Mutating a helical minibinder against a MerR-type domain

The starting design was a 64-residue minibinder, modelled with two helices lying against an HTH MerR-type domain-containing protein from Lactobacillaceae. Every structure and outcome described here came from computation, not from experiment.

Target sequence: MNTSSYTIRYYEKEGLLKPNKENGQRIYDDHDVLWFQFLQHLKGAGLSLFEMKQYVDWRSQGDCTIEQRQNLLKTKRNELEEQIRLQQEHLQIVTDKIDFYDAQKNHTVTTDFETFRKQQHAD

Starting binder sequence: VSAFDKGKTPALRRRDRRRARRVVRRGVRQMRRMRRQGASEDAIADYLARFVERNNRIRMALMP

Here is the predicted structure of the unmutated complex.
């Protein structure tokens, strides 16, 4: 199964993507490319299908829904920022473990990892 | 002004938008060529999805 074409057909089924037809065949123009890219950014930001449809519906209502659209995106921004912070913590732990093994190989540490890590981050 | 455009002059922003538009049109032309060559709608949709993924880091204007 080709998951890429599945996503395009799914968005078309759900009304999120509406390409024109020429001679009974779908034609994707530059508007469709940019719109699909935007939908993929929303999905990557963590919007569910329901939230994406809600955003699109608010957009169709015009400027009176700008605040609602902005608030949804602010919530997703905050969620993404927290995910980045957590991943940075994971990276730091891995980095500290690598440094700990380097110190062990060079015989410059005799403590356990937990003590080593505390000493590396004592400001 | 997005983080992508931070620190750019208006002339630089216009140039970046022109570059982005050229990339999009290249993808559109390829899909039209595939259609003329008899590619299935699924093959063309697959190309669209891969094209957008490949060019995800290129800033493109959102349609209103």

On the binder's first helix, V24, V28 and M31 covered the target's Y28, D29, D30, V33 and L34, while R35 reached the loop around target Q25. On the second, E41 and D42 formed salt bridges with target R26 and R9, and A45, L48, A49, F51 and V52 lay along a surface including target I8, V33 and F36. Each mutant was compared with the reference, the best design up to that point. All mutations were in the binder.

A45D+F51Y+M63E was predicted to be beneficial. Like the alanine, D45 lay against target S5 and I8, but it added a salt bridge to R26 and a hydrogen bond to Y28. Positions 51 and 63 lost their steady contacts with target V33 and L34, so the aspartate, a natural partner for arginine, was the likeliest source of the gain. This mutant became the reference.

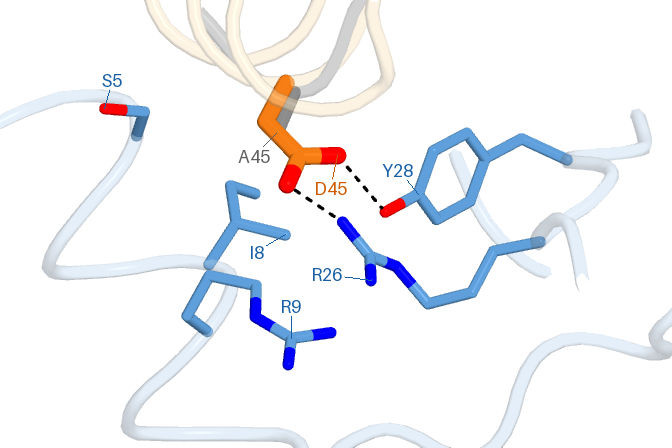
A45D beside target S5, I8, R9, R26 and Y28, with the old side chain gray, the new one orange and target residues blue. Dashes in these pictures mark polar contacts in a single prediction; the text counts only contacts that most of the models share.

D45E+R59L ranked higher still and was carried forward. The longer E45 kept the hydrogen bond to target Y28 and paired with R9 instead of R26. Leucine at binder position 59 settled against target Q37, which the arginine had only grazed. Either mutation could have helped.

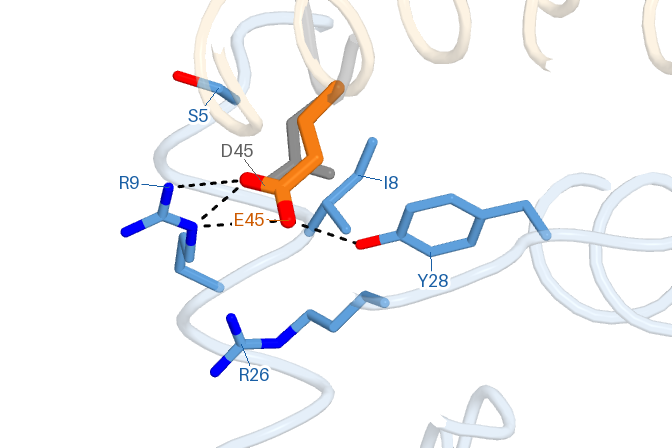
D45E with target S5, I8, R9, R26 and Y28.

D5S+D42E+N56Y was predicted to be neutral, leaving the reference in place. Binder position 5 made no steady contact either way, and E42 lost the salt bridge to target R9. Y56 gave up the asparagine's hydrogen bonds to target Q37 but kept one to H41 and rested on both residues, perhaps offsetting the losses.

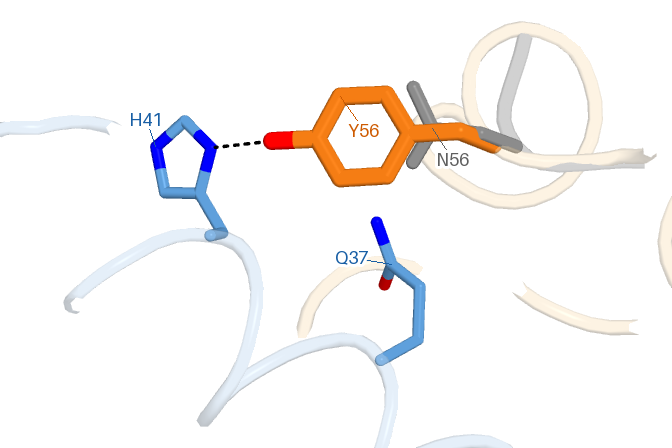
N56Y with target Q37 and H41.

R25K+D46S+P64V also ranked level with the reference and was set aside. K25 gained a salt bridge to target D30, and the terminal valine spread from target F38 onto L34 and W35, while S46 lost a hydrogen bond to the backbone of target S5. The added contacts brought no net predicted benefit.

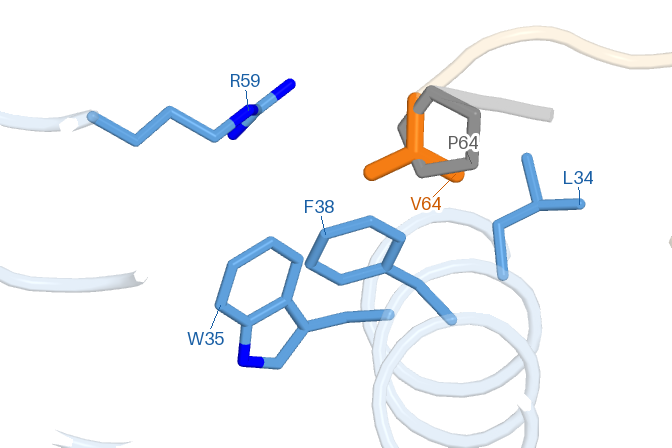
P64V with target L34, W35, F38 and R59.

R25H+D42Y+L62Y ranked worse. Y42 exchanged the salt bridge with target R9 for contacts with N2 and S5, and binder D46 lost its hydrogen bond to the target backbone. Little changed at positions 25 and 62. The missing charge may have mattered, although an earlier mutant had lost that bridge without penalty.

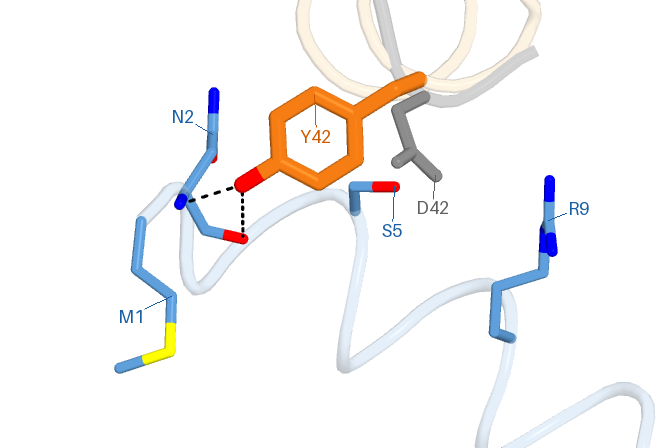
D42Y with target M1, N2, S5 and R9.

D42E+L59N+E63H was expected to reduce affinity. Again E42 failed to bridge to target R9, and H63 had no steady partner. N59 still lay on target Q37, but with a smaller, polar side chain. Since D42E had appeared in a neutral mutant, suspicion fell more on the other mutations.

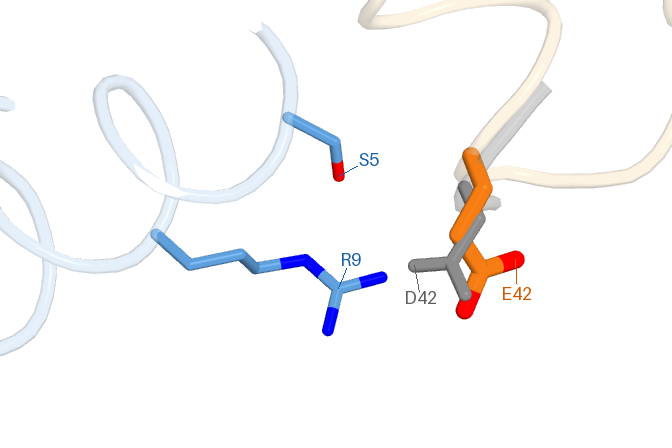
D42E with target S5 and R9.

I44V+D46N+L59Q ranked far lower. V44 brushed target Y28 as the isoleucine had, N46 and Q59 added hydrogen bonds to target N2 and Q37, and binder R35 stopped resting on target Q25. These contacts hardly explained so large a drop, though leucine 59 had again given way to a polar residue.

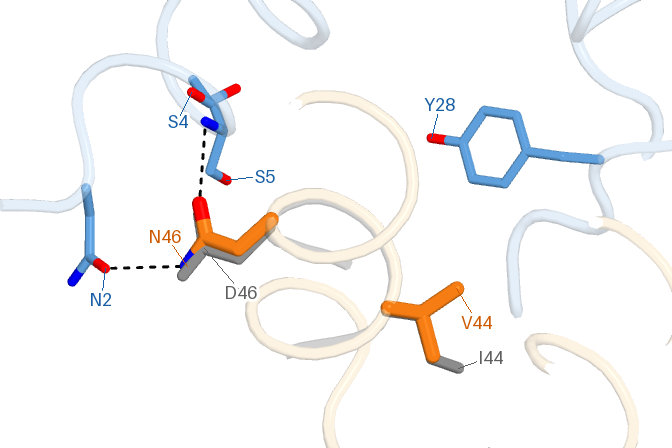
D46N and I44V with target N2, S4, S5 and Y28.

M31F+A49E was predicted to be strongly deleterious. F31 left target Y28 for V33. E49 put a long, charged side chain beside target F36, reaching T7 and the backbone of I8, while binder D46 and N56 each lost a hydrogen bond. The glutamate may have disturbed the seating of the second helix.

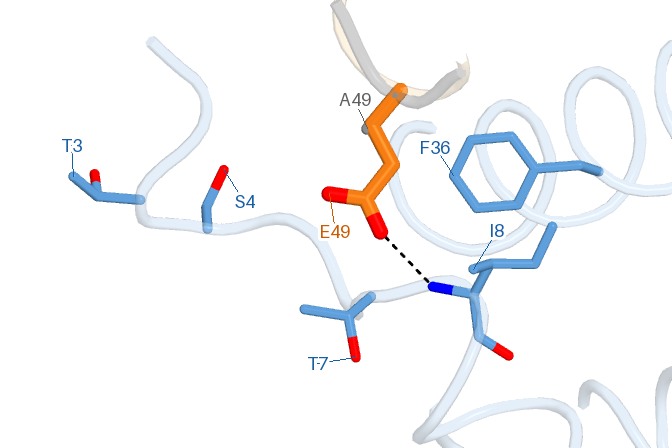
A49E with target T3, S4, T7, I8 and F36.

R25A+E45S+L48V ranked much worse than the reference. Position 25 had little contact to lose, but S45 gave up the bonds to target R9 and Y28, leaving only a hydrogen bond to the I8 backbone. V48 touched target F36 in place of I8, Y28 and V33. Shortening both side chains probably underfilled the centre of the interface.

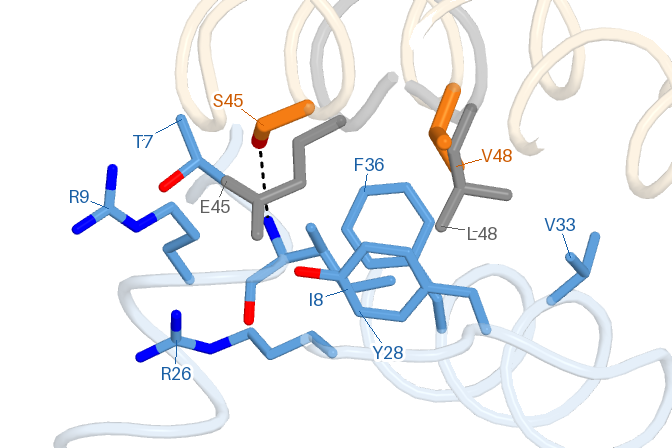
E45S and L48V with target T7, I8, R9, R26, Y28, V33 and F36.

For E45K+A49L+R50F, no change in affinity was predicted, and the reference stayed. Despite its reversed charge and the nearby target R26, K45 kept the glutamate's packing and hydrogen bond to Y28, and found a salt bridge with E12. L49 touched target S4 and F36 as alanine had, and position 50 made no steady contact. Reaching target Y28 may therefore have mattered more at position 45 than the sign of the charge.

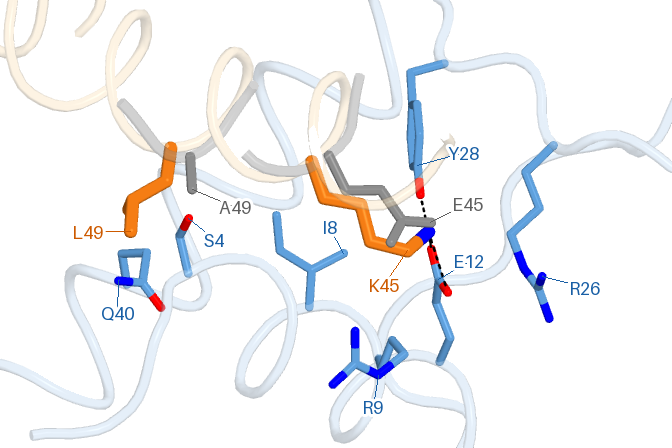
E45K and A49L with target S4, I8, R9, E12, R26, Y28 and Q40.

M31L+A49S+N56T ranked lower. S49 preserved the alanine's contacts, but L31 only skimmed target Y28, and T56 lost the hydrogen bonds to target Q37 and H41. Branched side chains with less reach plausibly loosened the fit at both sites.

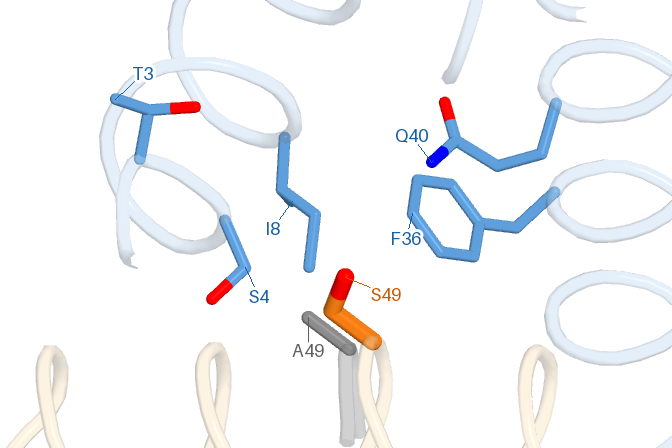
A49S with target T3, S4, I8, F36 and Q40.

V24H+D42N+L59S was expected to reduce affinity sharply. H24 stayed on target V33 and L34 but left D30 and hydrogen-bonded to Q37. N42 lost the salt bridge to target R9, and S59 scarcely reached Q37. The whole binder shifted, making the blame hard to assign.

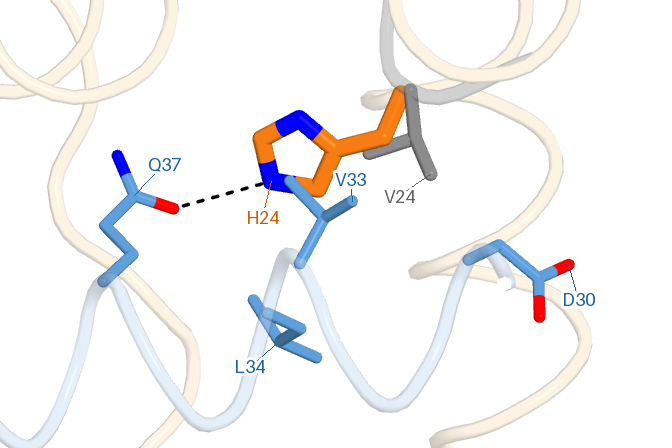
V24H with target D30, V33, L34 and Q37.

E41R+D46M+L59F ranked about the same and was not kept. R41 sat near the like charges of target R9 and R26, perhaps compensated by a salt bridge to E12. M46 lost the hydrogen bond to the target S5 backbone. F59 covered target V33 and Q37, consistent with a preference for hydrophobic side chains there.

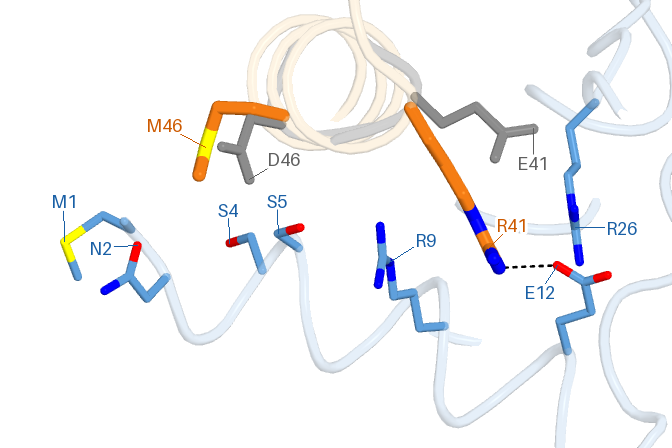
E41R and D46M with target M1, N2, S4, S5, R9, E12 and R26.

F4S+E45D+Y51F was expected to enhance affinity and became the reference. Binder position 4 had no steady contact before or after. The restored D45 paired with target R26 and hydrogen-bonded to S5 and Y28, while the restored F51 regained V33. Either reversion might explain the gain, and the earlier success of D45E+R59L may have owed more to the leucine.

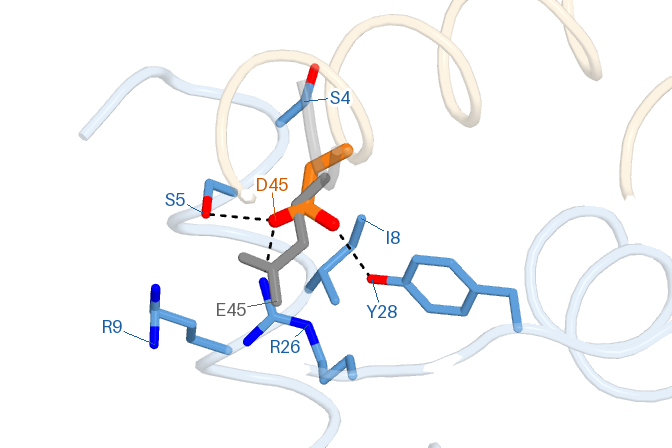
E45D with target S4, S5, I8, R9, R26 and Y28.

Against this new reference, E41A+D45A+E63M was predicted to be deleterious. The alanines removed salt bridges to target R9 and R26 and hydrogen bonds to S5, Y28 and the R26 backbone. M63 traded a hydrogen bond to target H41 for packing on F38 and H41. Stripping both carboxylates from the basic patch was the likeliest cause.

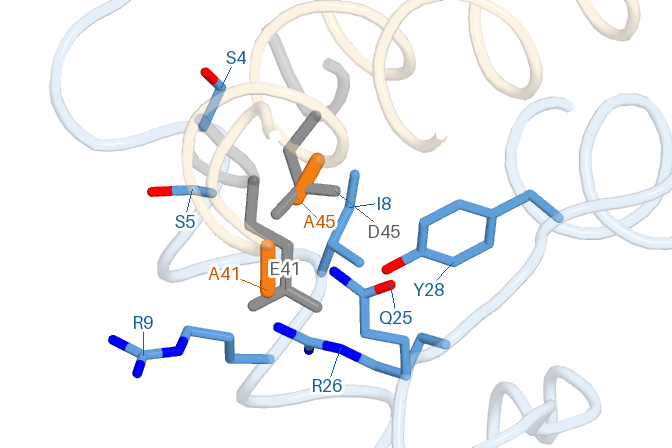
D45A and E41A with target S4, S5, I8, R9, Q25, R26 and Y28.

R32F+E41D+V52I ranked far worse. The shorter D41 held the backbone of target R26 but lost both salt bridges, and binder R35 let go of target E22, Q25 and I27. F32 had no steady contact, while I52 added one with target V33. The weakened hold on the target loop probably contributed.

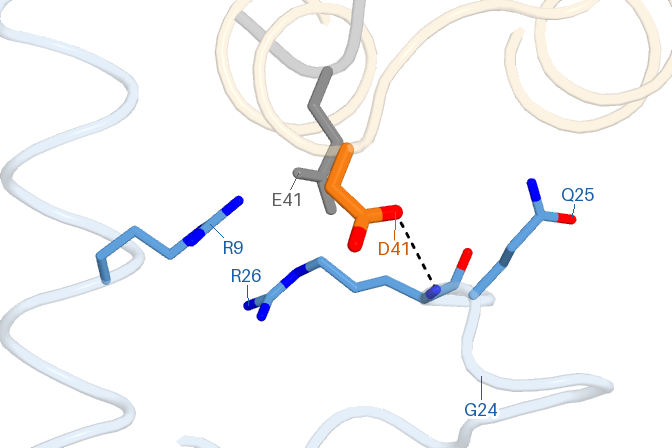
E41D with target R9, G24, Q25 and R26.

The best design overall was the F4S+E45D+Y51F mutant, which differed from the start by F4S+A45D+R59L+M63E. It ranked far higher than the starting design, and its interface was predicted with confidence.

Final binder sequence: VSASDKGKTPALRRRDRRRARRVVRRGVRQMRRMRRQGASEDAIDDYLARFVERNNRILMALEP

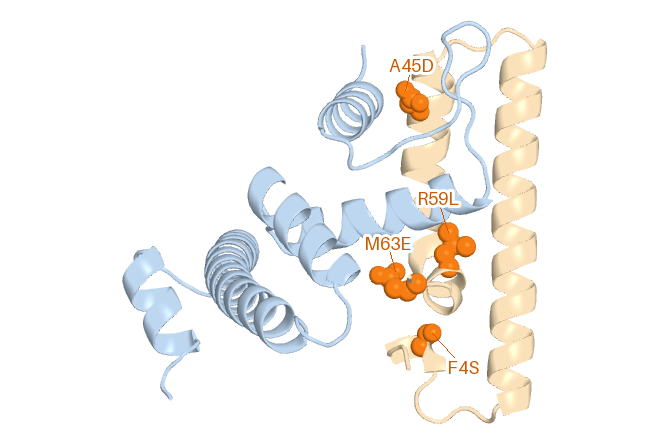
The final complex, with the target pale blue, the binder pale orange and side chains that differ from the start as orange spheres.

The predictions favored a hydrophobic centre with polar anchors on either side, although mutations always came in groups and individual preferences remain inferences. Binder V24, M31, L48, F51 and V52 covered target Y28, V33, L34 and F36, with alanine or leucine fitting at position 49. At the target's R9 and R26, the preferred arrangement was glutamate at binder position 41 and aspartate at 45, the latter also hydrogen-bonding to target Y28, with binder R35 holding the adjacent loop. Positive residues at 41 or 45 were tolerated when they reached target E12. Near target Q37 and H41, the models favored a hydrophobic residue at binder position 59 and a hydrogen-bonding one, asparagine or tyrosine, at 56.

The changes to avoid, on these predictions, were shortening binder E41 or L48, leaving position 45 unable to reach target Y28, replacing M31, and placing glutamate at 49 or asparagine, glutamine or serine at 59.